# Minibinder design against a Pedobacter HxlR-family transcriptional regulator

Target sequence: MEQTRLLNDIEKDCSKILFAIQDALDLISGKWKIKVISVLLYGKKNFTDLQRQIDGLGSKMLSKDLQELEINGLITRTVNATKPITVTYELTEYGYTMEPIIQVLADWGTEHRHKITGR

Starting binder: MNKEEFKEYNREYLKELGELKKTDKEEYKEKLEDLADAQIVMNQIDDEDKLEEIMKEYQKEFDEFIKSL

Modelled complex:
């Protein structure tokens, strides 16, 4: 009885972790969204600033990724009263919580590359 | 400024970009991409109160643009 209840608690905890991992993967799946967030850690950017700083990121994909990041509350967009009208993007307070995750990912990726290249 | 007025404003700016294309293709391309992004953003606004607030901010710029036509 108690052992069965404990095993069920362990299985529930594993299911919670896997579900949480899937939520994170849904956000950062694809190769561009985490890079967009990373660039925005360094300040407000307009559309072509982002595109220029991320090699290989096309306009259609960037527009889609910005929309998804905004829907998930990670970025906000500001329509500026300029001539012409312009839009700037920046991280929300919630978006900045990605900074430690990005740092760990970058550190791990650096060590991984070093391991596989022998440098 | 309502959505139709914003679209007309963008069309007139595109005429100016057509001249820029002849003299600086890289700058033309960047301005076109930024304008296309702004169009997408404005088309996604479906909160009437938020859209009205944005349009109030642009009223002066819109009026000046129309006078320049």

Every structure, gain, loss and tie described here was estimated by computation, not measured.

## Helix 2 and the loop after it

Round 1 changed the binder's aspartate 34 to glutamate, alanine 38 to tryptophan and serine 68 to alanine. Asp34 had hydrogen-bonded to target Thr48, Ala38 had grazed target Ile85 and Val87, and Ser68 had made no lasting contact. The variant ranked worse and was dropped. It had no reliable pose, perhaps because tryptophan was too bulky or glutamate too long.

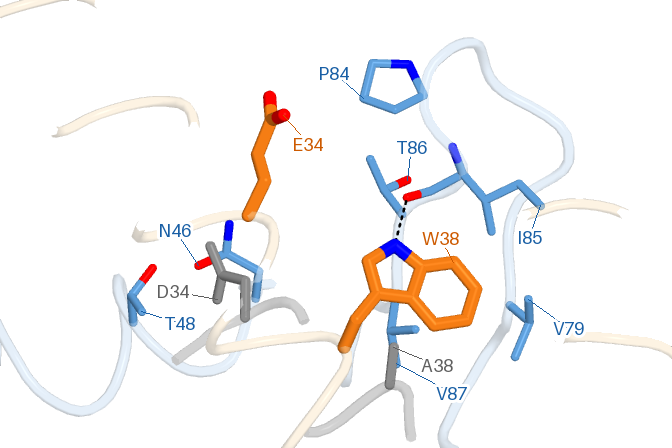
Alanine 38 to tryptophan and aspartate 34 to glutamate near target Thr48, Ile85 and Val87, with old side chains gray, new ones orange and target residues blue. Here and below, any dashes link polar atoms that lie close in one sampled model; the text follows the consensus of the predictions, so the two can differ.

Round 2 swapped glutamate 30 to valine, glutamate 33 to asparagine and aspartate 37 to tyrosine. On the target, Glu30 had paired with Arg52, Glu33 had hydrogen-bonded to Ser59, and Asp37 had met Phe47 and Tyr89. This design ranked better and became the parent.

Tyr37 kept those neighbors, including a hydrogen bond to Tyr89, and added target Val87, while Val30 and Asn33 hardly reached the target. The pose shifted, and binder Tyr9 and Asn10 gained hydrogen bonds to the backbone of target Ala81 and Ile85, respectively. A ring plausibly suited the aromatic patch better than a carboxylate, though no swap was isolated.

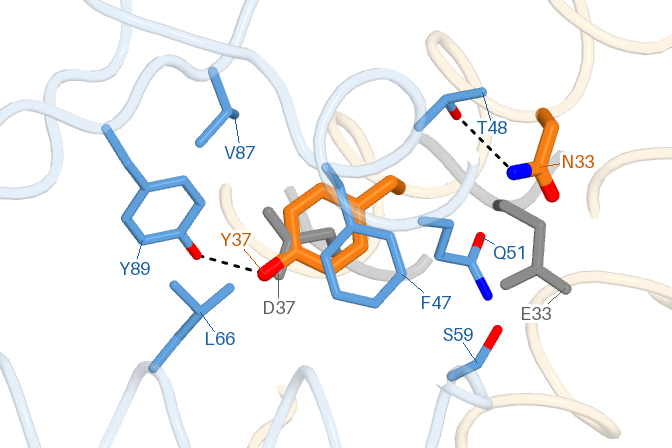
Aspartate 37 to tyrosine and glutamate 33 to asparagine, with target Phe47, Thr48, Gln51, Val87 and Tyr89.

Round 3 took glutamate 48 to leucine in the binder's loop, which rested against target Ser63 and Lys64. The swap was predicted to be neutral and was not kept. Leucine held both contacts and reached target Gln67, suggesting that the negative charge had contributed little.

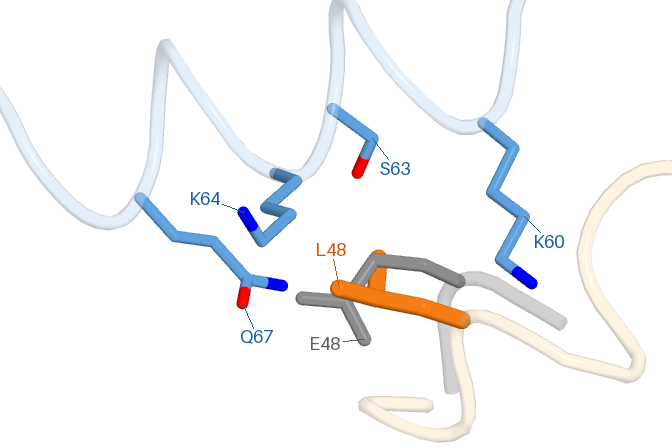
Glutamate 48 to leucine beside target Lys60, Ser63, Lys64 and Gln67.

Round 4 changed only tyrosine 37 to glutamine, replacing the ring that lay against target Phe47, Val87 and Tyr89. This was computed to be highly unfavorable. No dependable pose remained, so glutamine's hydrogen bonding apparently could not make up for the lost aromatic surface.

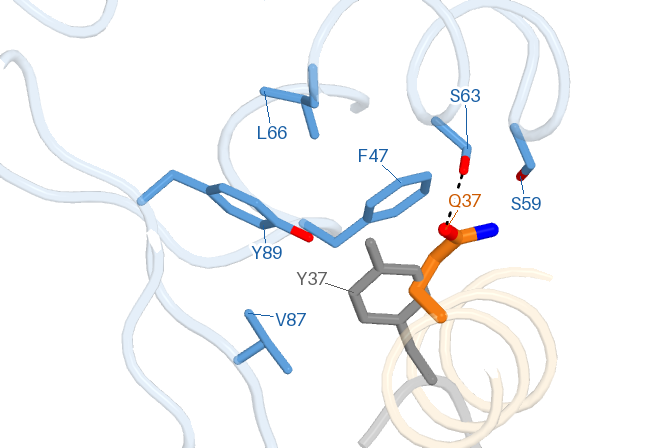
Tyrosine 37 to glutamine among target Phe47, Leu66, Val87 and Tyr89.

Round 5 combined tyrosine 13 to valine, tyrosine 37 to leucine and valine 41 to tyrosine. Tyr13 had touched target Pro84, Tyr37 the Phe47 patch, and Val41 target Arg77 and Val87. The variant ranked far below the parent and could not be placed with confidence. Losing either ring, or crowding position 41, might have been responsible.

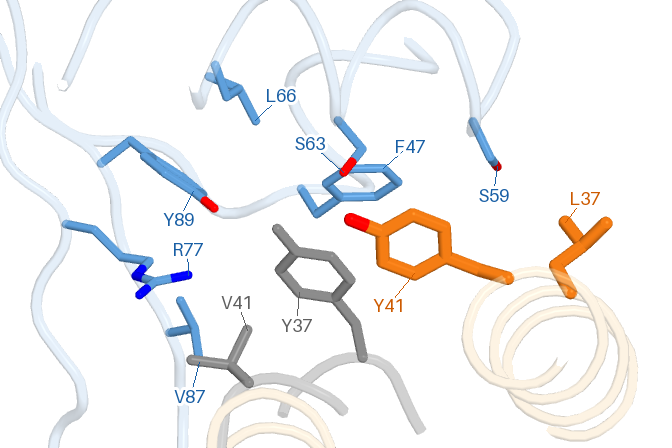
Tyrosine 37 to leucine and valine 41 to tyrosine, laid onto the parent's pose near target Phe47, Arg77, Val87 and Tyr89.

## Helix 1 and the binder's loop

In round 6, the sole swap was asparagine 10 to alanine, at a residue hydrogen-bonded to the backbone of target Ile85. The result was expected to be a much weaker binder. Its pose was uncertain, and since alanine's side chain cannot hydrogen-bond, that link had probably helped anchor helix 1.

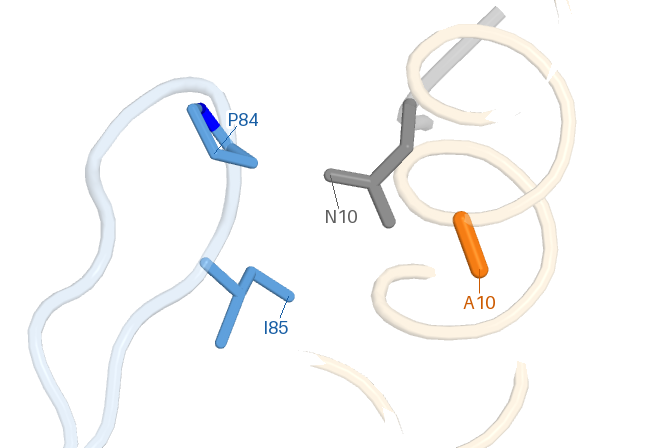
Asparagine 10 to alanine, laid onto the parent's pose beside target Pro84 and Ile85.

Round 7 repeated glutamate 48 to leucine, adding lysine 56 to glutamate and tyrosine 58 to phenylalanine. Glu48 had met target Ser63 and Lys64, whereas the helix 3 pair had no persistent contacts. The ranking was essentially unchanged, and the parent stayed. Leu48 lay against target Lys64 and Gln67, and the other two remained off the interface, which likely explained their lack of effect.

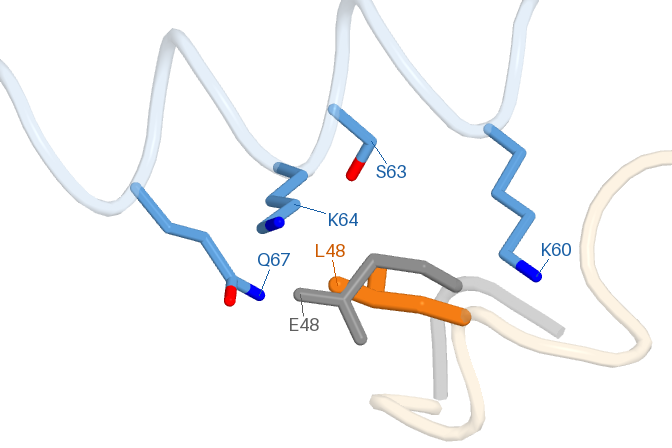
Glutamate 48 to leucine with target Lys60, Ser63, Lys64 and Gln67.

Round 8 made three swaps in helix 1: tyrosine 9 to valine, asparagine 10 to isoleucine and tyrosine 13 to leucine. Tyr9 had hydrogen-bonded to the backbone of target Ala81 and Thr82, Asn10 to that of Ile85, and Tyr13 had leaned on Pro84. Together they were predicted to be strongly deleterious, leaving no trustworthy pose. Purely nonpolar side chains presumably left the target loop's backbone without partners.

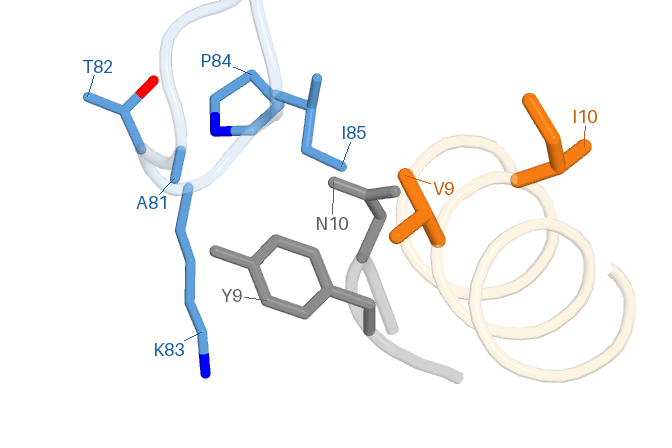
Tyrosine 9 to valine and asparagine 10 to isoleucine, laid onto the parent's pose along target Ala81 to Ile85.

Round 9 swapped phenylalanine 6 to valine, tyrosine 13 to isoleucine and glutamate 48 to aspartate. Their target contacts had been Ile85 for Phe6, Pro84 for Tyr13, and Ser63 and Lys64 for Glu48. The variant ranked much worse and had no settled pose. Because position 48 had tolerated leucine, the missing rings were the likelier cause.

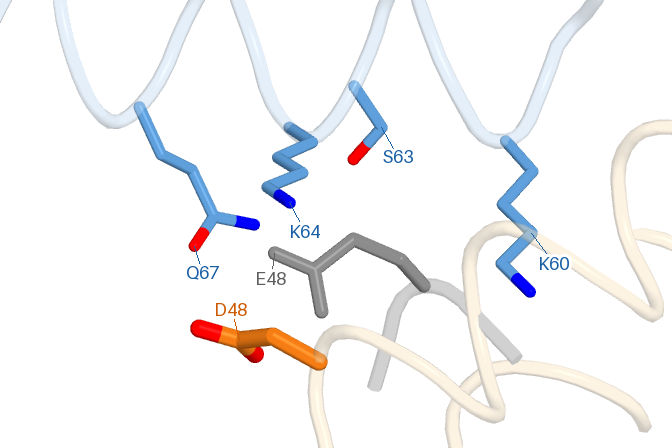
Glutamate 48 to aspartate, laid onto the parent's pose near target Lys60, Ser63 and Lys64.

## Around the target's Phe47 and Val87

Round 10 brought together tyrosine 37 to glutamine, valine 41 to glutamine and glutamine 44 to isoleucine. Tyr37 and Val41 had spanned target Phe47, Arg77, Val87 and Tyr89, while Gln44 had no consistent partner. The set was computed to be very unfavorable, with no credible pose. Gln37 alone had done the same, so little could be learned about the others.

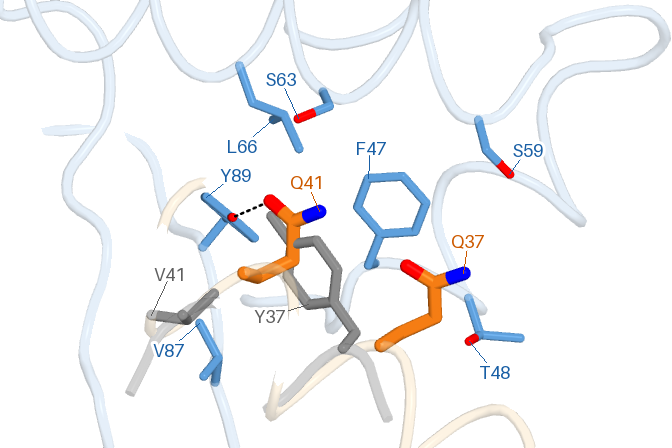
Valine 41 to glutamine and tyrosine 37 to glutamine near target Phe47, Val87 and Tyr89.

Round 11 tried valine 30 to arginine, valine 41 to glutamate and glutamate 48 to leucine. On the target, Val30 had brushed Thr48 and Arg52, Val41 had touched Arg77 and Val87, and Glu48 had met Ser63 and Lys64. The design was expected to be a stronger binder, and all three swaps passed into the new parent.

Glu41 lay against target Phe47 and Val87 and hydrogen-bonded to Tyr89, while its backbone bonded to Arg77. Binder Tyr37 gave up Val87 and its Tyr89 bond but gained target Thr48 and Ser59. Leu48 kept the old contacts, and Arg30 sat near the like charge of target Arg52. Glu41, offering a nonpolar stem and a polar tip, was a plausible source of the gain, but it was never introduced alone.

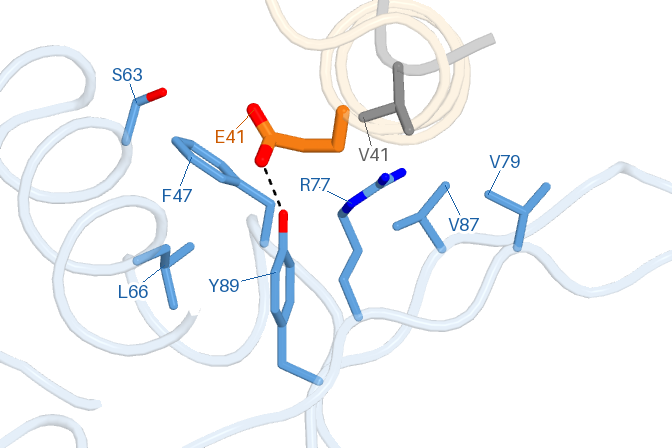
Valine 41 to glutamate among target Phe47, Arg77, Val87 and Tyr89.

## Helices 1 and 3

Round 12 changed asparagine 10 to arginine, asparagine 33 to glutamine and leucine 51 to glutamate. Asn10 had bonded to the backbone of target Ile85, Asn33 had skimmed target Thr48, and Leu51 had rested on target Ser59 and Lys60. The variant ranked far worse, without a convincing pose. Losing Asn10 may have sufficed, as in round 6, though a charge at position 51 could also have hurt.

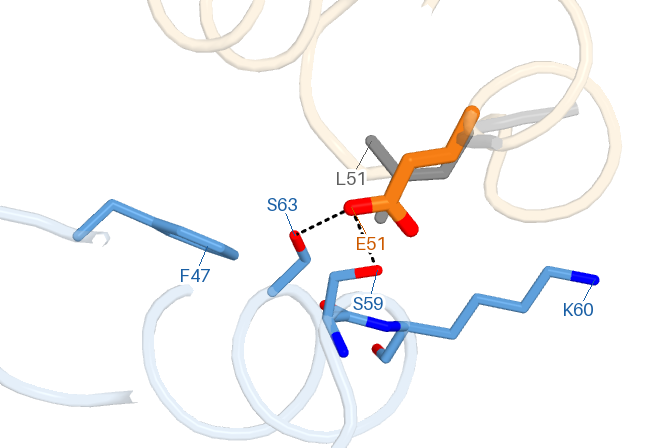
Leucine 51 to glutamate near target Phe47, Ser59, Lys60 and Ser63.

Round 13 took methionine 1 to asparagine, tyrosine 9 to glutamine and tyrosine 13 to arginine. Met1 had touched target Ile85, Tyr9 had bonded to and lain along the same loop, and Tyr13 had covered its Pro84. A much weaker binder was predicted, and its placement was unclear. Flexible polar side chains probably matched the loop's proline and isoleucine poorly.

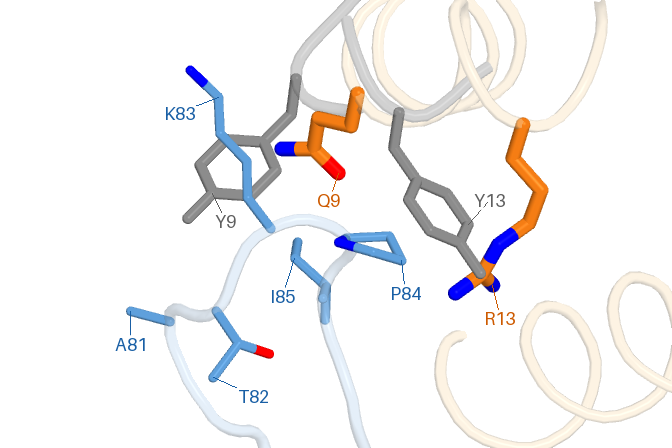
Tyrosine 9 to glutamine and tyrosine 13 to arginine along target Ala81 to Ile85.

Round 14 swapped phenylalanine 6 to methionine, aspartate 49 to glutamate and glutamate 52 to threonine. Phe6 had contacted target Ile85, Asp49 had just reached target Lys60, and Glu52 had hydrogen-bonded to target Ser59. The combination was predicted to be severely deleterious and gave no firm pose. Methionine lacks a flat ring and threonine may have been too short for Ser59, but the effects could not be separated.

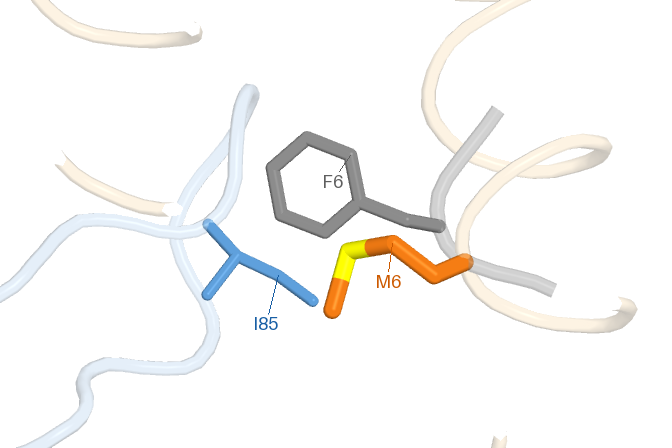
Phenylalanine 6 to methionine beside target Ile85.

## The face of helix 2

Round 15 combined tyrosine 13 to leucine, glutamate 41 to methionine and leucine 48 to tryptophan. The old residues had met target Pro84, the patch around Tyr89, and Ser63 and Lys64, respectively. The variant ranked well below the parent, and no pose was reliable. Methionine could not have kept the Tyr89 hydrogen bond, although the lost ring or tryptophan's bulk might have mattered as much.

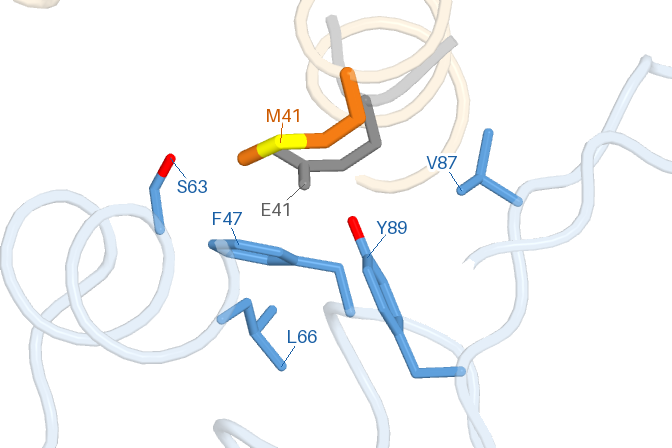
Glutamate 41 to methionine among target Phe47, Leu66, Val87 and Tyr89.

In round 16 the swaps were leucine 35 to valine, tyrosine 37 to aspartate and glutamate 41 to glutamine. Leu35 had grazed target Pro84 and Ile85, Tyr37 had covered target Phe47, Thr48 and Ser59, and Glu41 had bonded to target Tyr89. They were computed to be markedly unfavorable, and the pose became uncertain. Removing the ring was a likely contributor, even though the starting design had managed with Asp37.

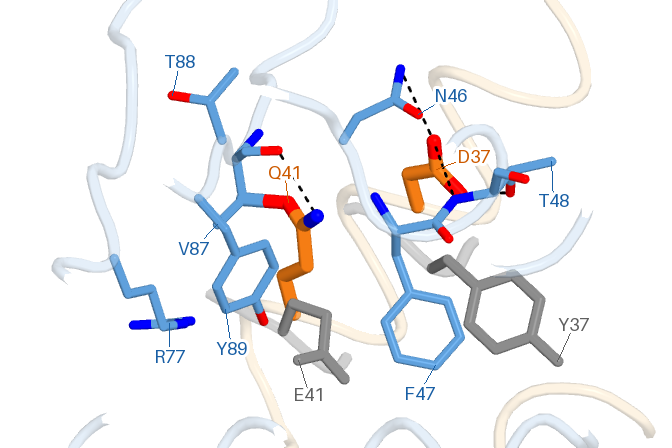
Glutamate 41 to glutamine and tyrosine 37 to aspartate near target Phe47, Thr48, Arg77, Val87 and Tyr89.

Round 17 changed asparagine 33 to glutamate, restoring the starting residue where asparagine had only skimmed target Thr48. The swap was predicted to be beneficial and was carried forward. Glu33 now lay against Thr48 and formed a salt bridge with target Arg52, rather than its original bond to Ser59. Added reach and a complementary charge probably explained the gain.

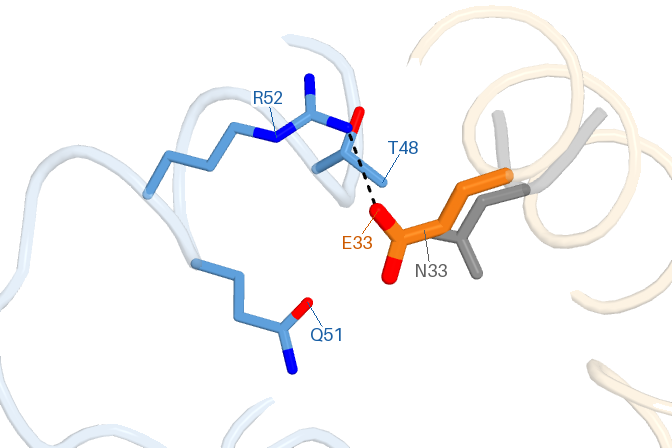
Asparagine 33 to glutamate beside target Thr48, Gln51 and Arg52.

Round 18 tested tyrosine 37 to glutamine on this parent, where the ring touched target Phe47, Thr48 and Ser59. It ranked far worse and was discarded. A pose survived, but Gln37 kept only Phe47. Binder Gln44 lost its bond to target Arg77, and binder Leu51 and Glu52 lost target Ser59, suggesting that the ring had also held its neighbors in place.

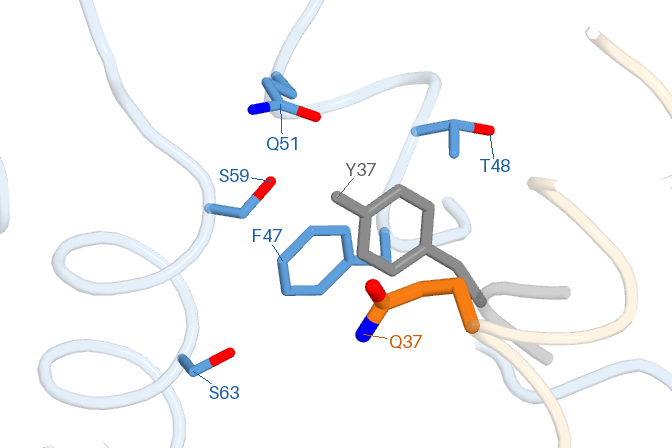
Tyrosine 37 to glutamine with target Phe47, Thr48, Gln51 and Ser59.

## The whole interface

The best design came from round 17. It ranked far better than the start and had a confidently predicted interface, with Arg30, Tyr37, Glu41 and Leu48 as its net changes.

Final binder: MNKEEFKEYNREYLKELGELKKTDKEEYKRKLEDLAYAQIEMNQIDDLDKLEEIMKEYQKEFDEFIKSL

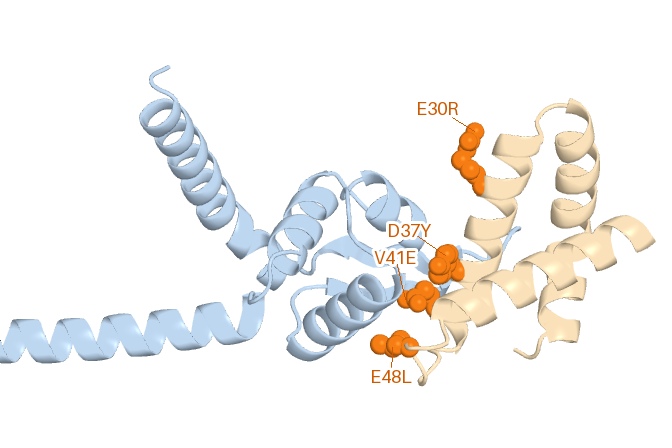
The final complex, with the target pale blue, the binder pale orange and side chains that differ from the start as orange spheres.

The predictions favored three binder residues most clearly, each supported by a single swap: an aromatic Tyr37 against target Phe47, a hydrogen-bonding Asn10 at the backbone of target Ile85, and an acidic Glu33 facing target Arg52. With less direct support, they favored binder Glu41 reaching target Tyr89, and rings at binder positions 6, 9 and 13 along the target's Ala81 to Ile85 loop. Binder Asp34, Gln44, Leu51 and Glu52 also made contacts in the final model, though none was tested alone.

Binder position 48 accepted glutamate or leucine, and Arg30 had no demonstrated benefit of its own. The predictions argued against replacing Tyr37 or Asn10 and against stripping rings from helix 1. More tentatively, they disfavored large aromatics at binder positions 38, 41 and 48.